Tuning a minibinder against Lachancea KLTH0D06072p

The target, KLTH0D06072p from Lachancea: MDTALAQLILDDNEKLGTLIFALGETARHYFEHQLSSSAGTMSSVRASTNSRCNIKVLFLNKLQYLFMYLTKLEGEGNGQELGLTNLIIYGLDEALELVDDKLSIAQTRLANLIFNVAFKVRARHRVEVQFISSKDDVHDNLNRLEQYWQEVC

The starting binder, 67 residues long: MKIIESPNGFIELYEEDEDSIEENIRWILERFERRLRELLEDPDGTEEEIRRLARRFSEWIEIVENA

Backbone model:
Amino acid sequence: MDTALAQLILDDNEKLGTLIFALGETARHYFEHQLSSSAGTMSSVRASTNSRCNIKVLFLNKLQYLFMYLTKLEGEGNGQELGLTNLIIYGLDEALELVDDKLSIAQTRLANLIFNVAFKVRARHRVEVQFISSKDDVHDNLNRLEQYWQEVC
Amino acid sequence: MKIIESPNGFIELYEEDEDSIEENIRWILERFERRLRELLEDPDGTEEEIRRLARRFSEWIEIVENA
């Protein structure tokens, strides 16, 4: 997450809009407790101007609400009027309650629905879409589903 | 949606709230209804497009109702 935030802050786009869906306890803890004003990932000039870096984090308690918000974003009539250039989903791995690299039938269905609609948002509105893991574990099966939808949308 | 104090001034933190969720669900349901009506009134609308939209709507309701 630190690398993604650093890149967003250093990007000199005048209308940079970023929305982050933060899922689960690790992602919440990161934004509430691990960020500091002196963390050093933010440059002095660009860190001081809100007009150049517009990052909004929405904490979600249920994956169903993520699916709802992604469906709403896909359905917006004009992508440029969204003001959104980057969409980040942080902590899908924790929110799915993955144990090791195993996906149940229900987890697989929900993950497929989320990836499908997220990459349709990218295609329709020309928004960069990223999924960032909140756990250090490797999730090969989840990563394969993400890669599939990224390629076919 | 509640605003939580921003730790760095660049990042705005939001909580979801029940009123915001209900408004978004209503917006999406109205959008599905509007698109279905448009397809039914379109002389070039196909049965396959209508069925696809109805399937998406049903899946959406099922997922959101189990929240």

The site has two main parts. The binder's second strand pairs with the target strand carrying I55, V57 and F59, while its two helices cover a helical surface around target F67, M68, T71 and K72. All structures and binding outcomes here come from computation, not from measurement.

1. Q: Binder F10, on the second strand, rests against target M42, A47 and C53. Does F10N bring about stronger predicted binding than the starting design has? A: No, the two are about level. N10 only grazes target C53, N54 and I55, and the binder shifts position. The ring appears dispensable, but F10 stays.

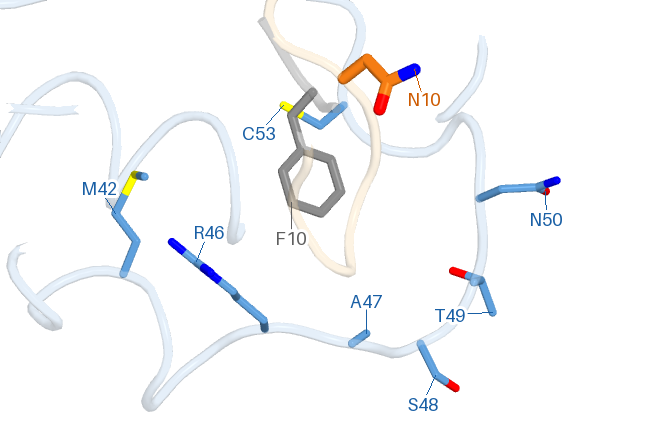
F10N near target M42, A47 and C53, with the old side chain gray, the new one orange and target residues blue. Only one of the repeated predictions is pictured each time, with dashes for its possible hydrogen bonds; the text goes by what most predictions agree on, which may be fewer bonds.

2. Q: Binder N8, in a loop, brushes target L35 and S36. For predicted binding, is the N8Y variant an upgrade or a downgrade? A: An upgrade, and it is carried forward. Y8 lies against target L5, A6, I9 and L35, probably burying a hydrophobic patch that a small, polar asparagine cannot cover.

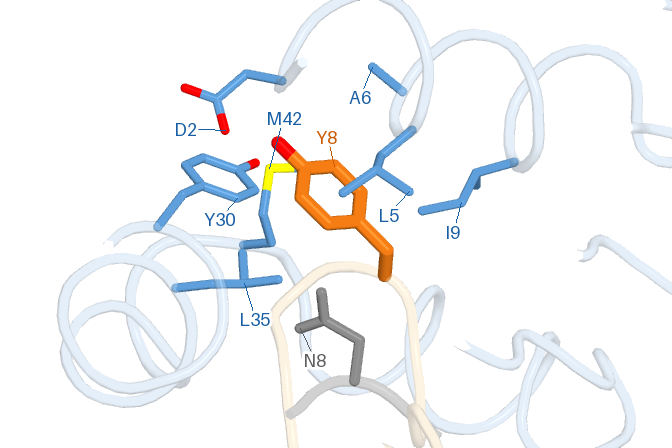
N8Y near target L5, A6, I9 and L35, with the old binder laid onto the new pose.

3. Q: Binder N24, on the first helix, contacts target M68 and K72 and hydrogen-bonds to the latter. Would swapping the best design so far for the N24T variant improve modelled binding? A: No, it is a lateral change and is dropped. T24 keeps both contacts without the hydrogen bond. A new bond from binder S20 to target Y69 may compensate.

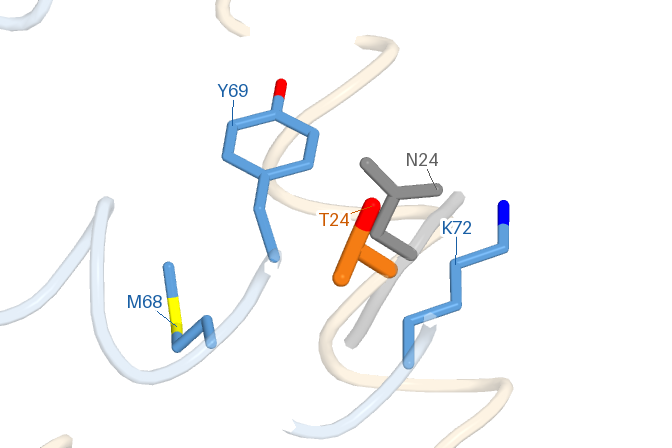
N24T beside target M68, Y69 and K72.

4. Q: Binder E30, on the first helix, has no lasting target contact. Is the E30A variant expected to keep, gain or lose binding? A: Likely to keep it. Alanine makes no steady contact either, which suggests that this charge matters little to the interface. E30 stays.

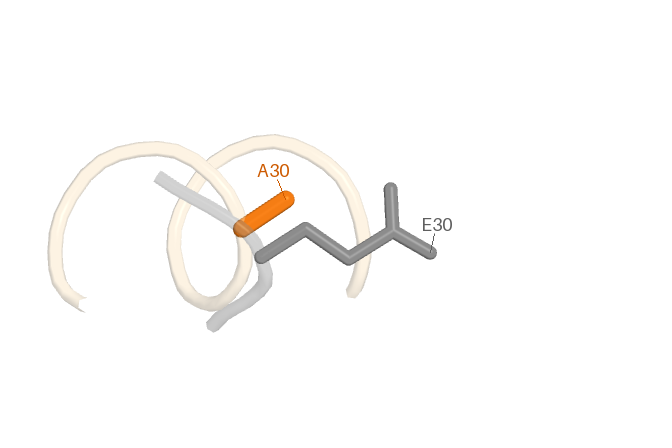
E30A, with no target residue close enough to be drawn.

5. Q: Binder loop residue G9 grazes target A47, and strand residue L13 contacts target F31, V57 and F59. Binder E15, in a loop, forms a salt bridge with target R28, near the like charge of target E32. True or false: the G9F, L13F, E15D variant is predicted to bind less tightly than the best design so far? A: True, so it is discarded. F13 keeps the same partners and D15 the salt bridge, while F9 reaches target L5, I9, M42, C53 and I55. Either new ring may crowd its surroundings, but the three effects cannot be separated.

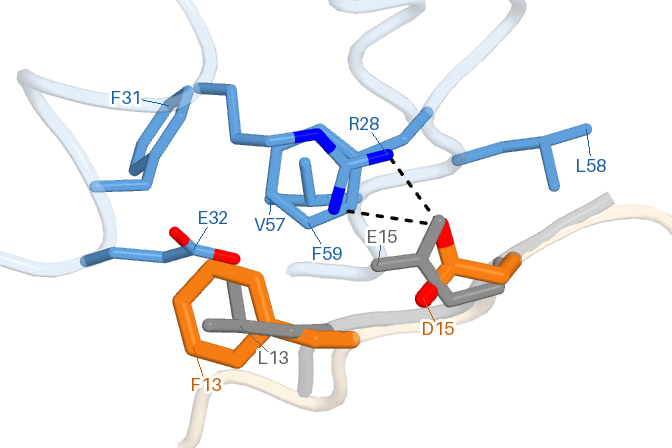
L13F and E15D near target R28, F31, E32, V57 and F59.

6. Q: Would G9P alone, replacing that glycine near target A47, leave predicted binding any different? A: No, essentially no different, and G9 stays. P9 has no steady target contact. Binder Y8 loses target L5 while binder M1 and I4 gain target L58 and F59, so losses and gains may cancel.

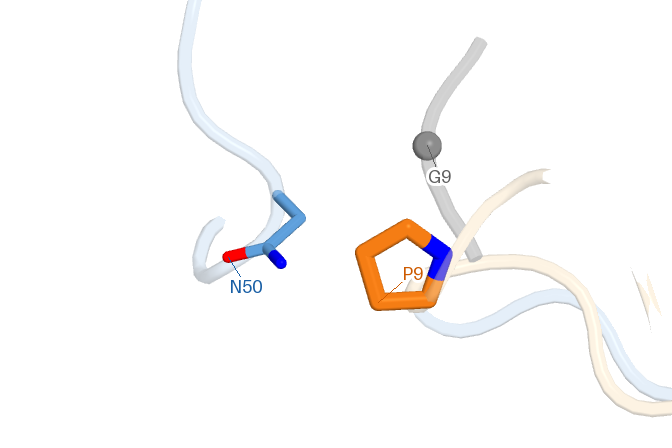
G9P near target N50, with the old binder laid onto the new pose.

7. Q: Binder W60, on the second helix, sits against target F67, M68 and T71. Does W60F bring about stronger predicted binding? A: Yes, far stronger, and it joins N8Y in the best design so far. F60 touches the same three residues, so the contacts alone do not explain the gain. A smaller, wholly nonpolar ring may fit this largely hydrophobic surface more comfortably.

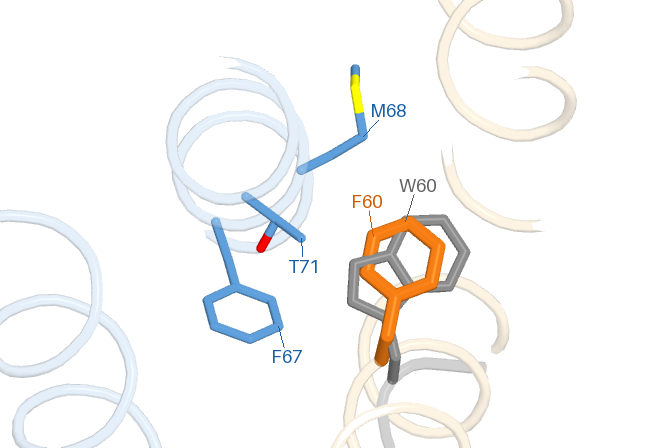
W60F beside target F67, M68 and T71.

8. Q: Binder I25, on the first helix, now only skims target M68. For modelled binding, is the I25L variant an upgrade or a downgrade? A: A downgrade, so I25 stays. L25 actually makes fuller contact with target M68. Its different branching may disturb how the helices settle, though the contacts give no clear cause.

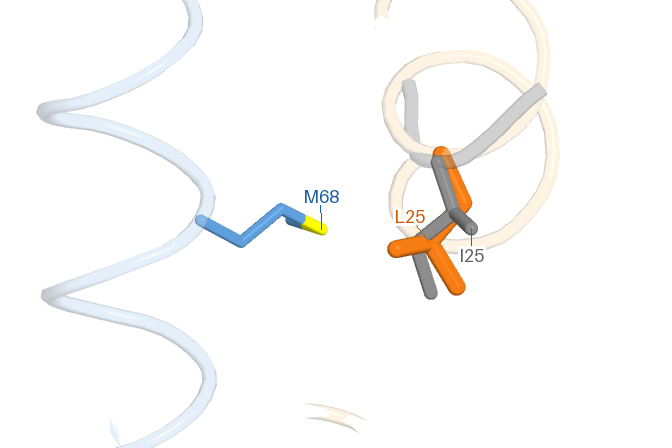
I25L beside target M68.

9. Q: Binder E12, on the second strand, makes backbone hydrogen bonds with target I55 and V57 and leans on target K56. Would swapping in the E12T variant improve predicted binding? A: No, it is a sideways step and is not kept. T12 loses the lysine contact but preserves the backbone bonds, which are probably what counts here.

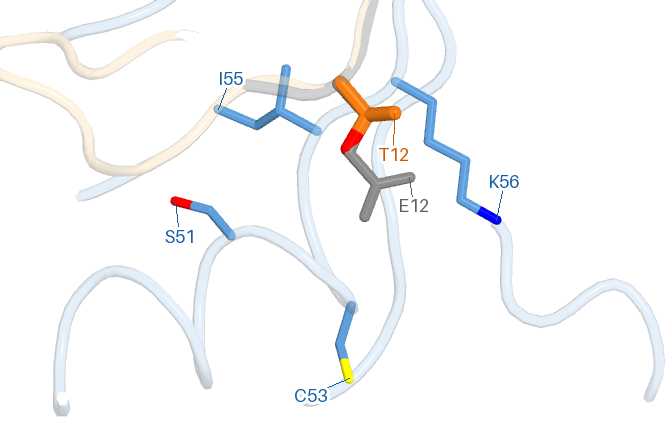
E12T near target C53, I55 and K56.

10. Q: Binder F10 now grazes target C53 and I55. On the binder's first helix, E18 has no steady target contact, and I28 meets target M68 and K72. Is the F10N, E18P, I28V variant expected to keep, gain or lose binding? A: Likely to gain, and all three changes are carried forward. N10 remains marginal, P18 makes no steady contact, and V28 meets target T71 and K72. Proline may steady the start of the helix, or valine may fit better. F10N alone is neutral in the starting design, but no single change can be credited here.

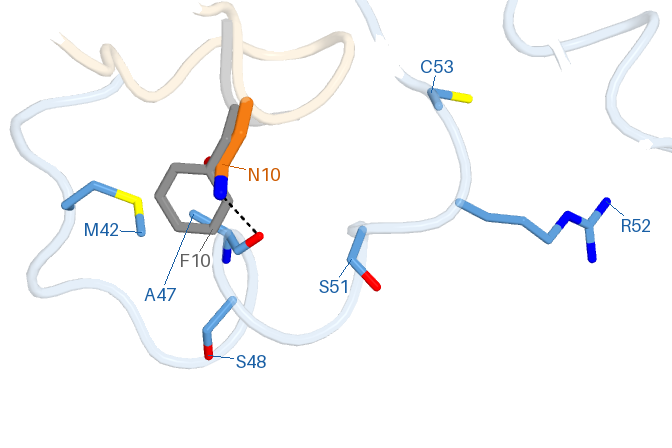
F10N near target M42, A47 and C53.

11. Q: Binder E5, on the first strand, skims target L35, S36, A39, G40 and M42. Binder N10 grazes target C53 and I55, and F32, on the first helix, contacts target T71. True or false: the E5D, N10F, F32I variant is predicted to bind less tightly? A: True, and it is set aside. D5 and F10 touch the target only lightly, and I32 has no steady contact. Losing the ring at position 32 is a plausible cause, though it is not tested alone.

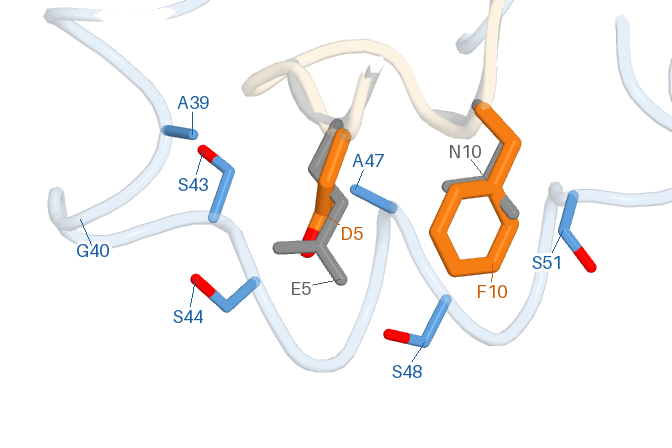
E5D and N10F near target A39, G40 and A47.

12. Q: Binder Y8 covers target D2, L5, A6, I9 and L35. On the binder's first helix, N24 meets target M68 and K72, and W27 meets target K72, G75 and E76. Would Y8M, N24V and W27N together alter predicted binding? A: Yes, it weakens, and none is kept. V24 adds target Y69, but M8 retains only target L5 and I9, and N27 only target K72. Giving up two broad rings probably leaves less surface buried, although each change's share is unknown.

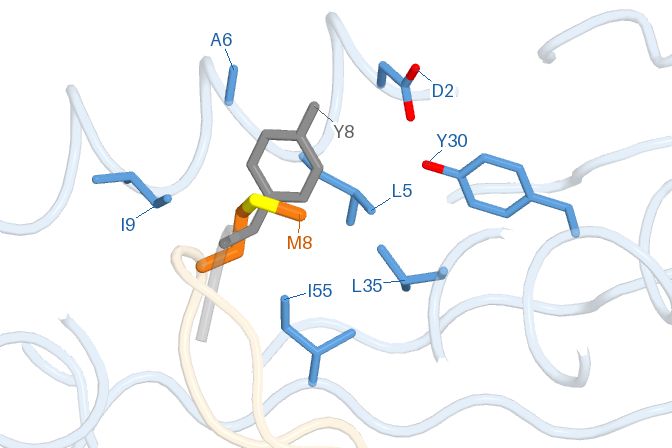
Y8M near target D2, L5, A6, I9 and L35.

13. Q: On the binder's first strand, I3 has no steady target contact and E5 skims the region around target A39. Binder N66, on the second helix, brushes target Q64. Do I3V, E5L and N66S bring about stronger predicted binding? A: No, the variant roughly matches the best design so far, which stands. V3 stays clear, L5 grazes target S36 and S66 grazes target Q64. All three positions seem peripheral.

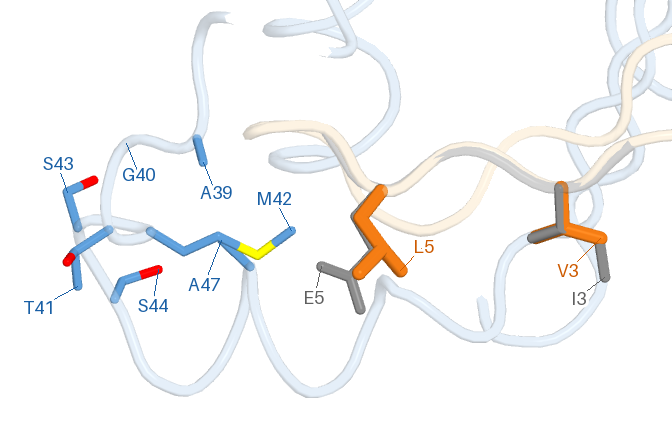
E5L and I3V near target A39, G40 and M42.

14. Q: Binder E5 touches lightly around target A39, E12 pairs with target I55 and V57 beside K56, and I63, on the second helix, contacts target Q64, F67, L110 and L113. For predicted binding, is the E5P, E12T, I63V variant an upgrade or a downgrade? A: Neither, and it is not adopted. P5 settles on target A39, T12 keeps the backbone bonds, and the shorter V63 loses both target leucines. These effects may be small or may offset each other.

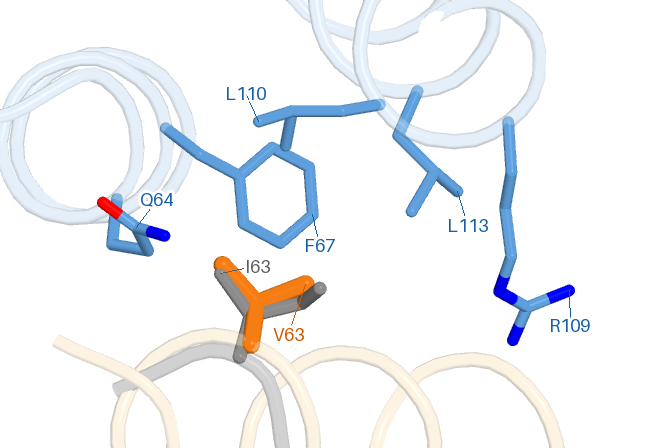
I63V near target Q64, F67, L110 and L113.

15. Q: Binder I3 makes no lasting target contact. Would swapping the best design so far for the variant with I3V alone improve modelled binding? A: No, it is a lateral change, and I3 stays. V3 is likewise out of steady contact, so the missing carbon probably matters little.

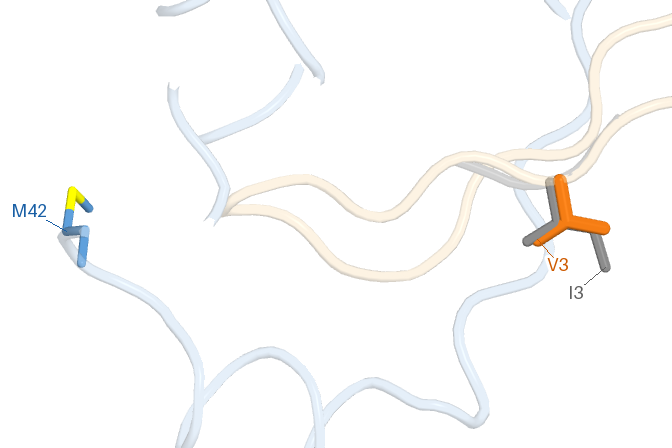
I3V near target M42.

16. Q: Binder N24 now contacts target M68 and K72 without a hydrogen bond. In this setting, is the N24T variant expected to keep, gain or lose binding? A: Likely to keep it, and N24 stays. Binder T24, S20 and I21 all pick up target Y69, while binder F32 loses target T71 and I63 loses target L110. The trade appears even.

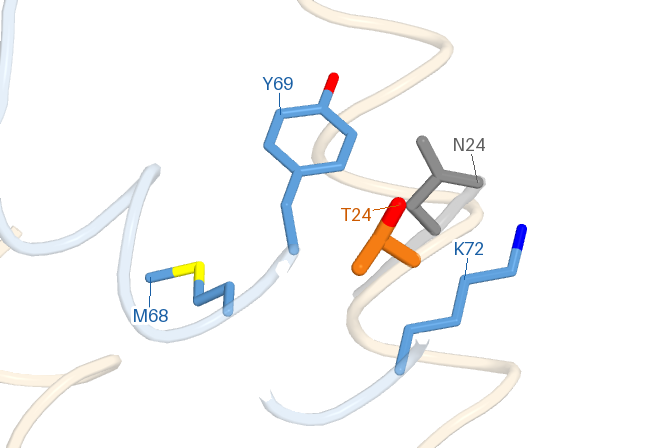
N24T with target M68, Y69 and K72.

17. Q: Binder Y14, on the paired strand, lies against target K56, V57 and L58. Binder E15 forms a salt bridge with target R28, and F60 rests on target F67, M68 and T71. True or false: the Y14R, E15R, F60Y variant is predicted to bind less tightly? A: True, far less tightly, and it is rejected. R14 keeps its backbone bonds but sits near positive target K56. R15 trades the salt bridge for contacts with target L58 and Y69, the binder shifts, and Y60 has no steady contact. Charge repulsion and the cost of burying a hydroxyl may both contribute, but neither is isolated.

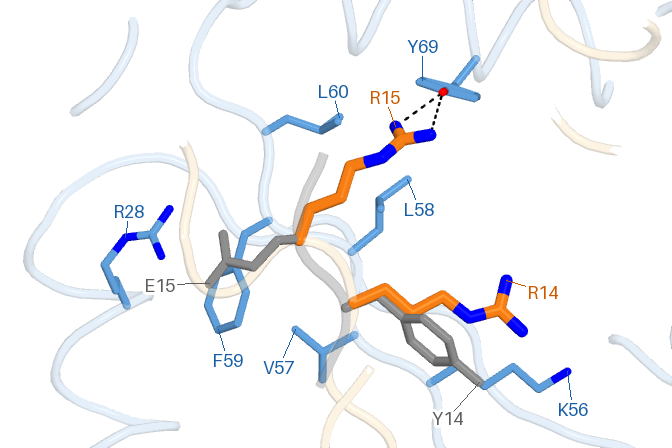
Y14R and E15R near target R28, K56, L58 and Y69.

18. Q: Binder E5 still skims target L35, S36, A39, G40 and M42. Would E5M leave predicted binding any different? A: No, essentially no different, and E5 stays. M5 merely brushes target L35, S36 and S37, apparently finding no pocket for a hydrophobic side chain.

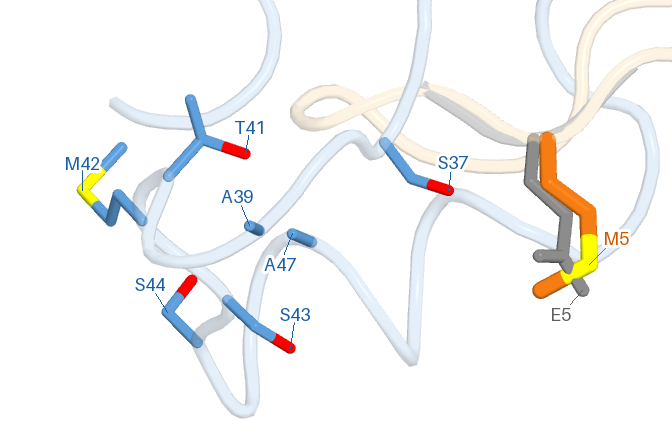
E5M near target S37, A39 and M42.

The best design overall carries N8Y, F10N, E18P, I28V and W60F, and is predicted to bind far better than the start: MKIIESPYGNIELYEEDPDSIEENIRWVLERFERRLRELLEDPDGTEEEIRRLARRFSEFIEIVENA

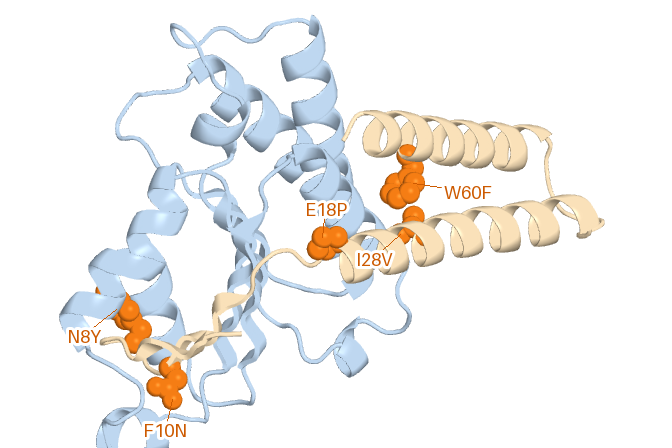
The final complex, with the target pale blue, the binder pale orange and side chains that differ from the start as orange spheres.

Against this target, the predictions favor well-fitted aromatic rings at two binder positions: tyrosine at 8, over target L5, A6, I9 and L35, and phenylalanine rather than tryptophan at 60, on target F67, M68 and T71. Each improves predicted binding as a single change. Binder N10, P18 and V28 are supported only as a group.

The favored design also pairs the backbone of binder positions 12 and 14 with target I55, V57 and F59. It keeps hydrophobic binder L13 by target F31, acidic binder E15 by target R28, and rings at binder positions 14, 27 and 32, though these are tested only in combined variants. Binder positions 3, 5, 12, 24 and 30 tolerate some substitutions without predicted gain.

The predictions argue against leucine at binder position 25. From combined changes, they also discourage adding rings at 9 and 13, removing those at 8 and 27, and pairing arginines at 14 and 15 with tyrosine at 60.